Nanobody variants against a tetratricopeptide repeat protein

A phenylalanine at the very end of the chain was the most distinctive residue of the site on the target, a tetratricopeptide repeat protein. It lay in a loop beside a mostly helical surface of nonpolar, polar and charged residues. Because the structures were modeled, every effect on binding described here should be read as a prediction.

Target sequence: MDKSLDTRIGQILAQQLPPQASAKALNELGKQYQEQQDLDAAIACWEQSMACYGKPGFAQAQLMKAYNARRRQCSEAGDGKGLEQYSEKIDALMQQSKDAIRYGF

Starting nanobody (VHH), 124 residues: QVQLVESGGGLVQAGGSLRLSCAASRYILNYNPVAWFRRAPGKEREFVAAIGARDGSTYYADSVKGRFTISRDHAKNTVSLQMNSLRPEDTAVYYCAISLSPRVPRSSRRYIYWGQGTRVTVSA

The predicted pose of the binder on its target:
Amino acid sequence: MDKSLDTRIGQILAQQLPPQASAKALNELGKQYQEQQDLDAAIACWEQSMACYGKPGFAQAQLMKAYNARRRQCSEAGDGKGLEQYSEKIDALMQQSKDAIRYGF
Amino acid sequence: QVQLVESGGGLVQAGGSLRLSCAASRYILNYNPVAWFRRAPGKEREFVAAIGARDGSTYYADSVKGRFTISRDHAKNTVSLQMNSLRPEDTAVYYCAISLSPRVPRSSRRYIYWGQGTRVTVSA
């Protein structure tokens, strides 16, 4: 991989694919970073996937797992600021999923 | 990790103009809904303006409509808020925020990344 994370995400989005196809490509890129143990990069890919296609699915599930793991790490480290930040991210993600189910996104 | 940095705040006389800018350490401003919120002393955070992810749709609070303009610069990966005809009641700390939602939320609860803010003071 000779390109930065931002360049790779930008290249997918620049193709102007249908939203679901863009999300699928970003899901796969995130899986590549997860396999390399780069969770920050994986999260970035899956967050962008959600921005493209916000229905519950692969990216939402992976983000919930990652945010909860990060929140637990913050709790174990005594990082109160991080604990609050990830709790807010989890809440935001849950609200988006409920809106998508309730209103037919 | 995404970091958002606001700039362009300062002191300005009523009737004047300021341009706020939001930059990110990553791609995220080009492809996600971005909003400006503000907090005046002793008050809760309030929605100011937002720009949509791909369609460039813009949304404004009634109190700023016609005076403020939000825009995105894809080449610079920035989002700006042009603030004209400023009034003392516009005095606040202004925050840039990003949502994961494909649709622009008006509620601050739906935004997951926040900058630390830039102070705008409008003197009478």

Numbering was sequential along each chain, with no antibody scheme applied. Each variant was built from and compared with the template, the best design up to that point. All mutations were in the nanobody's binding loops, or CDRs.

Variant 1. R26K in CDR1 and R109E in CDR3 were introduced into the starting design, whose placement on the target was too uncertain to assign contacts. The pair was computed to be unfavorable and was dropped. The variant could not be placed reliably either, leaving no structural explanation.

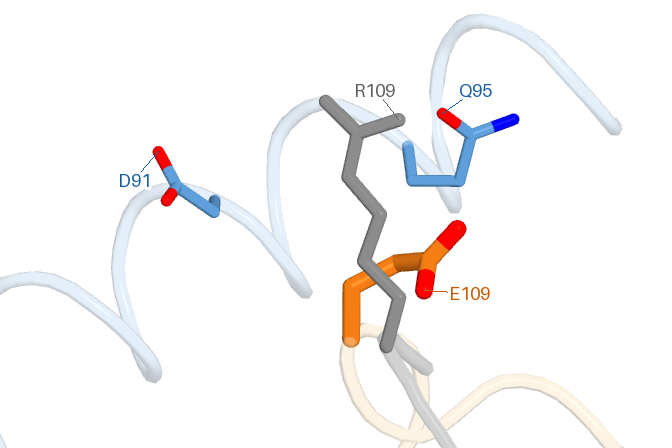
R109E with target Asp91 and Gln95, showing the old side chain in gray, the new one in orange and target residues in blue. Here and below, any dashes link polar atoms that lie close in one sampled model; the text goes by what most predictions agree on, which may be fewer bonds.

Variant 2. Y27K in CDR1 and R103D in CDR3 replaced two more residues with no assignable contacts. Together they were predicted to boost binding greatly, and this variant became the template. The nanobody now had a defined position, with Lys27 grazing target Asp6 and Asp103 resting against target Phe105. A lysine may suit the acidic Asp6, but neither mutation could be credited alone.

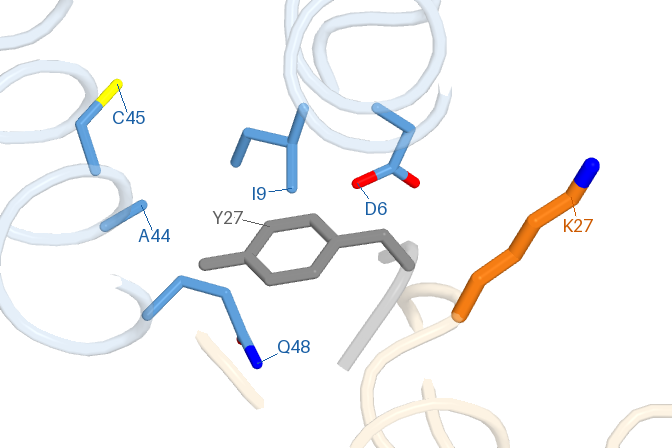
Y27K with target Asp6, Ile9 and Gln48.

Variant 3. L100H and S101T altered adjacent CDR3 residues. Leu100 had lain against target Glu47 and hydrogen-bonded through its backbone to target Gln96, which Ser101 also touched. The variant was inferior by the score. His100 and Thr101 still met Glu47 and Gln96, respectively, but that hydrogen bond disappeared, as did one from the backbone of binder Ile112 to target Lys89. The loop probably sat less snugly.

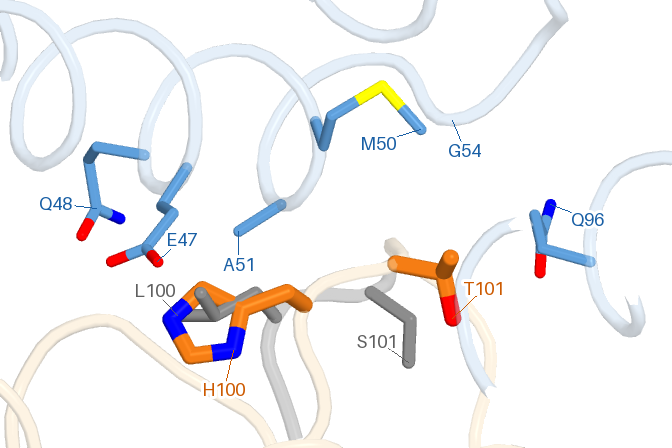
L100H and S101T with target Glu47, Met50 and Gln96.

Variant 4. L100W put the largest side chain in place of the leucine that contacted target Glu47 and Gln96. It was expected to hurt binding severely. No dependable arrangement of the complex emerged, which suggested that the fused rings of tryptophan did not fit between these helices.

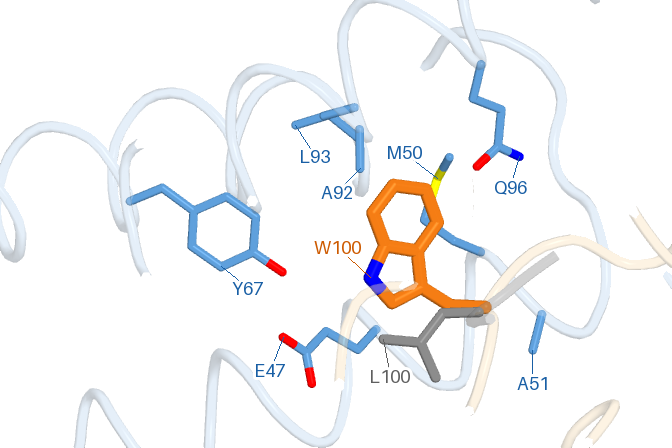
L100W with target Glu47, Met50, Tyr67 and Gln96.

Variant 5. Y31M in CDR1 was combined with I112R in CDR3. Tyr31 had touched target Leu13, while Ile112 had contacted target Lys89 and Ala92. The combination was computed to be highly unfavorable, and the nanobody's position became uncertain. An arginine might be repelled by Lys89, although losing the aromatic ring at position 31 could also have mattered.

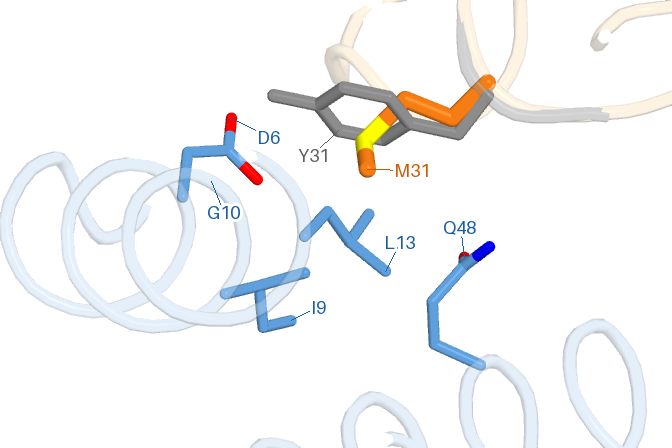
Y31M laid onto the template's pose, with target Ile9, Gly10 and Leu13.

Variant 6. S101F and R110G both changed CDR3. Ser101 had touched target Gln96, and Arg110 had lain along target Gln95 and Gln96 while forming a salt bridge with Asp99. The mutations were predicted to diminish binding. Phe101 reached target Met50 and Ala92, and binder Leu100 gained contacts with target Met50, Ala51 and Leu93 while losing its bond to Gln96. Gly110 had no stable partner, and binder Pro102 and Asp103 left target Phe105. The added nonpolar contact apparently did not repay these losses.

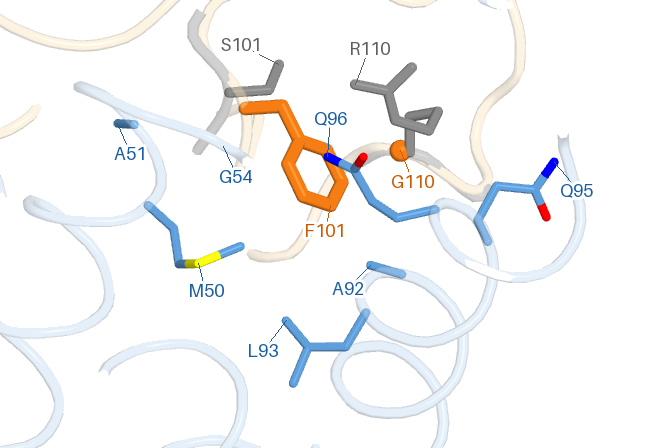
S101F and R110G with target Met50, Ala92, Gln95 and Gln96.

Variant 7. D103R restored the original arginine next to target Phe105, and I112V shortened the side chain that met target Lys89 and Ala92. By the score, the result was far inferior. Arg103 still touched Phe105, but Val112 lost both the Ala92 contact and the backbone hydrogen bond to Lys89, and binder Arg110 parted from target Gln96. Valine may have been too short, though the charge reversal at position 103 could have contributed.

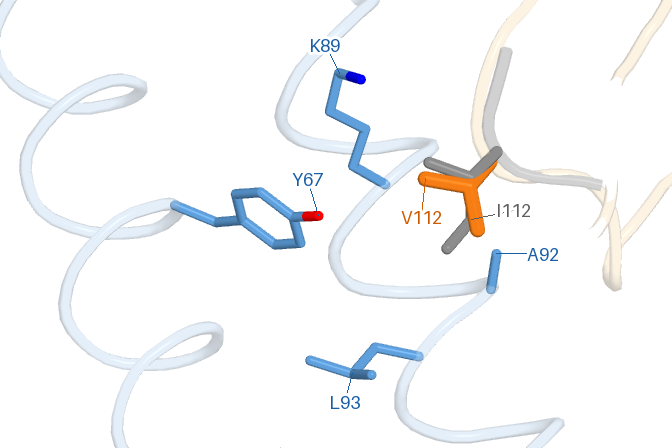
I112V with target Tyr67, Lys89, Ala92 and Leu93.

Variant 8. R109A and R110H replaced neighboring CDR3 arginines. Arg109 had formed a salt bridge with target Asp91 and a hydrogen bond with Gln95, and Arg110 had paired with target Asp99. The change was expected to hurt binding badly. The nanobody had no well-defined position, plausibly because neither alanine nor a mostly neutral histidine could complement the acidic helix face.

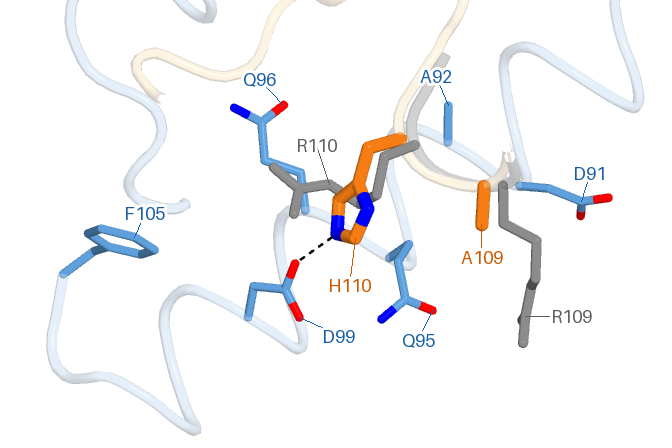
R109A and R110H with target Asp91, Gln95 and Asp99.

Variant 9. L100S and P102V replaced the CDR3 leucine beside target Glu47 and the proline nestled against target Ala51, Tyr53, Gly54 and Phe105. They were predicted to diminish binding sharply, and new contacts could not be assigned. Serine offers little nonpolar surface and valine lacks the ring that stiffens the backbone, so either might have loosened the loop.

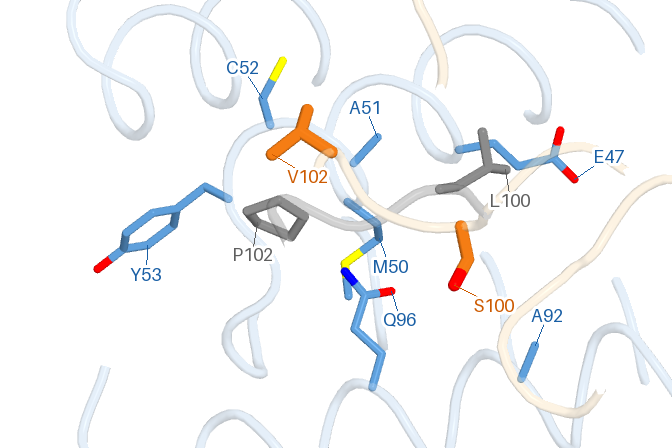
L100S and P102V with target Glu47, Ala51 and Tyr53.

Variant 10. L100I exchanged the leucine at target Glu47 and Gln96 for its isomer. This mutation was computed to be favorable and entered the template. Ile100 kept both interactions, while binder Arg26 gained contact with target Leu5 and binder Ile112 lost contact with target Ala92. Branching nearer the backbone may have adjusted the loop's seating, but the local contacts did not explain the gain.

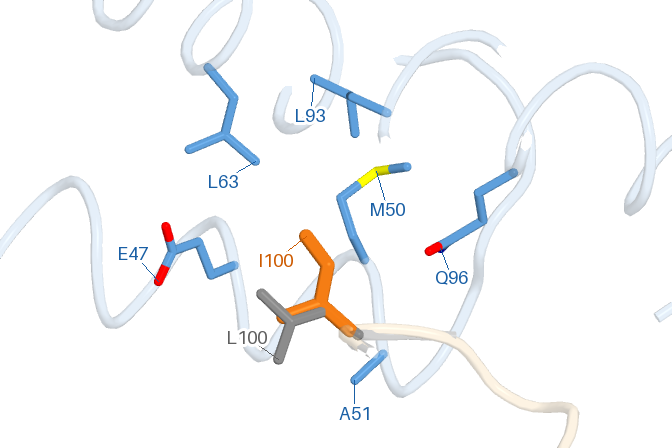
L100I with target Glu47, Met50 and Gln96.

Variant 11. R26N replaced the CDR1 arginine that touched target Leu5 and formed a salt bridge with Asp6. The variant was inferior to the template by the score. Asn26 only brushed Asp6, binder Ser101 lost target Gln96, and the hydrogen bond from binder Ile112 to target Lys89 was gone. Asparagine probably lacked the reach and charge to hold this edge of the site.

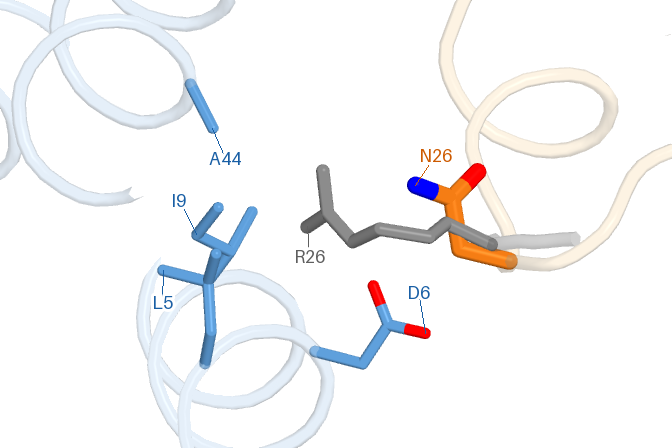
R26N with target Leu5 and Asp6.

Variant 12. R110G removed the side chain paired with target Asp99, and Y113F, also in CDR3, took the hydroxyl from a tyrosine hydrogen-bonded to target Glu47. The pair was computed to be strongly unfavorable. Gly110 merely skimmed target Ala92, Phe113 met Glu47 without a hydrogen bond, and binder Pro102 lost target Phe105. These losses seemed to outweigh new contacts from binder Ile100 and Ile112 to target Met50 and Ala92, respectively.

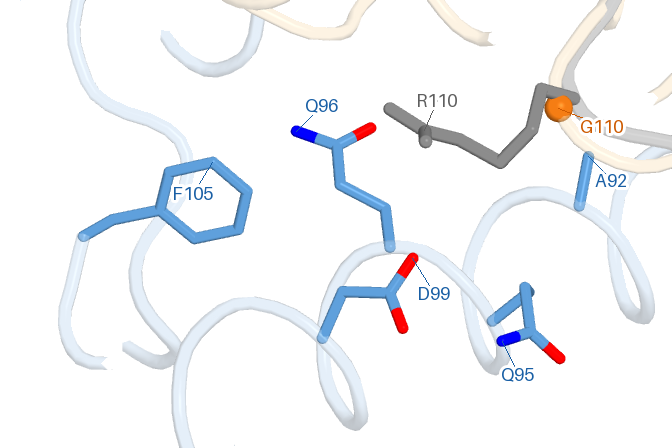
R110G with target Gln95, Gln96, Asp99 and Phe105.

Variant 13. Y31E placed an acidic residue in CDR1. In this template, Tyr31 had hydrogen-bonded to the backbone of target Asp6 and covered target Ile9, Gly10, Leu13 and Gln48. The mutation was predicted to diminish binding greatly, and the complex had no reliable geometry. A carboxylate was likely a poor substitute for a ring on this largely nonpolar patch, especially near Asp6.

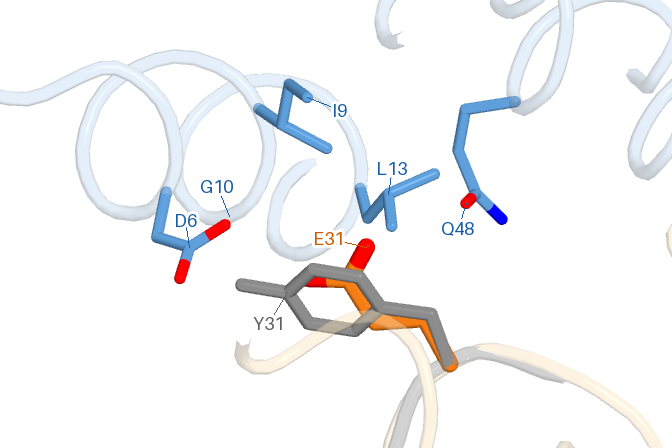
Y31E laid onto the template's pose, with target Asp6, Ile9, Leu13 and Gln48.

Variant 14. R110Y and Y113R swapped the residue types facing target Asp99 and Glu47. The swap was expected to hurt binding substantially, and the nanobody's placement was unresolved. Since net charge was unchanged, the location of each charge and ring appeared to be what mattered.

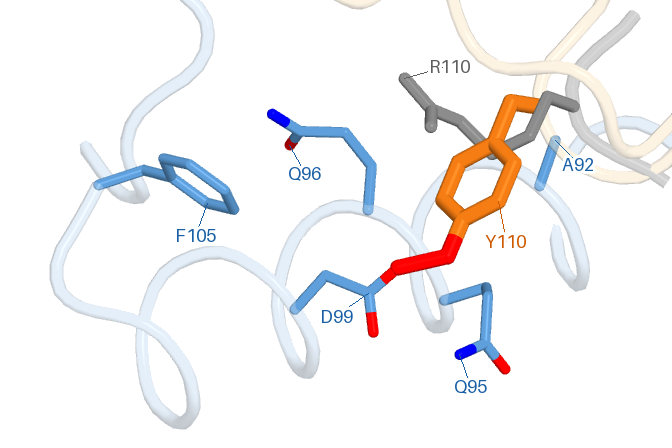
R110Y with target Gln95, Asp99 and Phe105.

Variant 15. Y111Q changed a CDR3 tyrosine that had made only glancing contact with target Ala92. The variant was far inferior by the score and could not be positioned with confidence. So slight a contact did not explain the result; the ring may instead have supported the shape of CDR3.

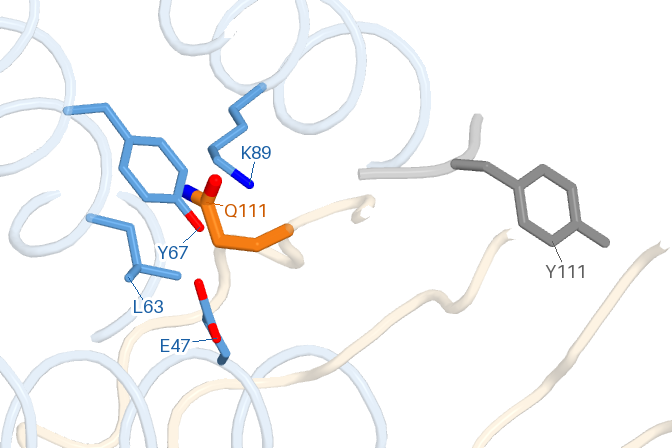
Y111Q laid onto the template's pose, with target Glu47, Tyr67 and Lys89.

Variant 16. I100Y and I112F introduced aromatic rings into CDR3. Both isoleucines had touched target Glu47, with Ile100 also bonding to target Gln96 and Ile112 to target Lys89. The pair was expected to help binding and was carried into the template. Tyr100 kept its predecessor's interactions and added target Ala51, while Phe112 shifted to target Met50, Tyr67, Ala92 and Leu93. Binder Arg26 and Tyr31 lost target Leu5 and Ile9, respectively. Fuller nonpolar packing was the likely benefit, although the two mutations were not tested separately here.

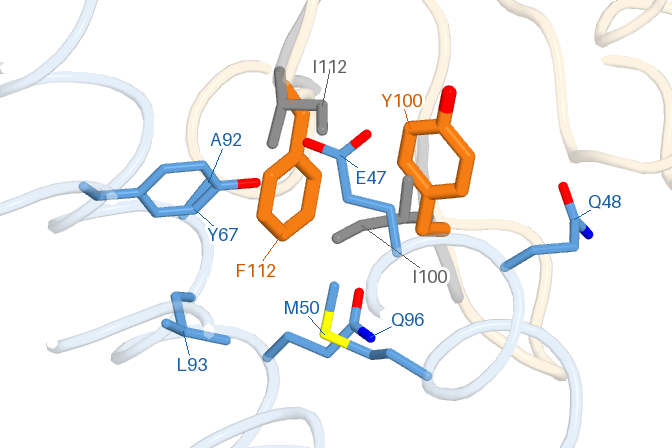
I100Y and I112F with target Glu47, Met50, Tyr67 and Leu93.

Variant 17. Y100I restored isoleucine where tyrosine had met target Glu47, Ala51 and Gln96, and S101Y enlarged the serine beside Gln96. This combination was computed to be very unfavorable. Both new residues touched target Met50, and the backbone hydrogen bond of position 100 moved from Gln96 to Ala51. Binder Pro102 and Asp103 left target Phe105, and Arg110 no longer packed against target Asp99. The resemblance to variant 6 suggested that a ring at position 101 displaced the loop.

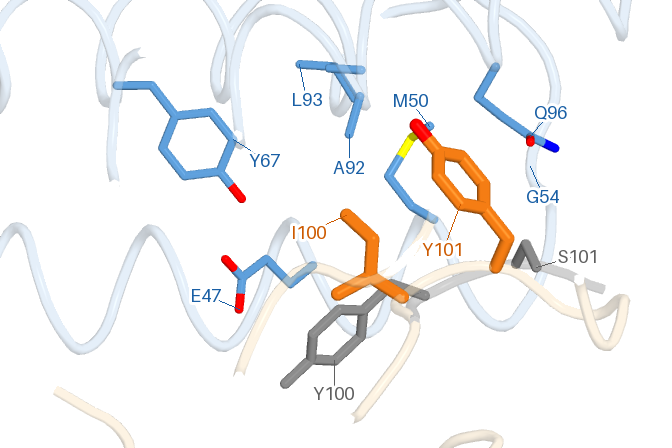
Y100I and S101Y with target Glu47, Met50 and Gln96.

The best design overall was variant 16, which carried Y27K, L100Y, R103D and I112F relative to the start. It was far superior to the starting nanobody by the score, and its interface was modeled with confidence.

Final sequence: QVQLVESGGGLVQAGGSLRLSCAASRKILNYNPVAWFRRAPGKEREFVAAIGARDGSTYYADSVKGRFTISRDHAKNTVSLQMNSLRPEDTAVYYCAISYSPDVPRSSRRYFYWGQGTRVTVSA

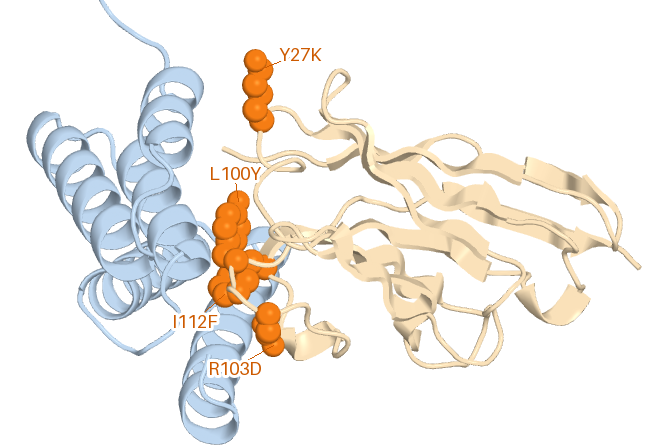
The whole final complex, with the target in pale blue, the nanobody in pale orange and side chains that differ from the start as orange spheres.

The predictions favored a binder that covered the target's nonpolar patch with CDR3 and met the surrounding acidic residues with arginines or hydrogen-bond donors. At the center, they preferred Tyr100 together with Phe112, the latter against target Met50, Tyr67, Ala92 and Leu93. A small Ser101 appeared to let Pro102 and Asp103 reach target Phe105. Around these, the favored pairings were binder Arg110 with target Asp99, binder Tyr113 with target Glu47, and binder Arg26 and Lys27 with target Asp6. Single mutations also supported keeping Tyr31, against target Leu13, and Tyr111, despite its minimal contact.

The predictions argued against tryptophan at binder position 100, an acid at 31, glutamine at 111 and a short neutral residue at 26. Less directly, since these mutations came in pairs, they also disfavored enlarging Ser101, replacing Pro102, returning arginine to 103, removing Arg109 or Arg110, and placing a small or charged side chain at 112.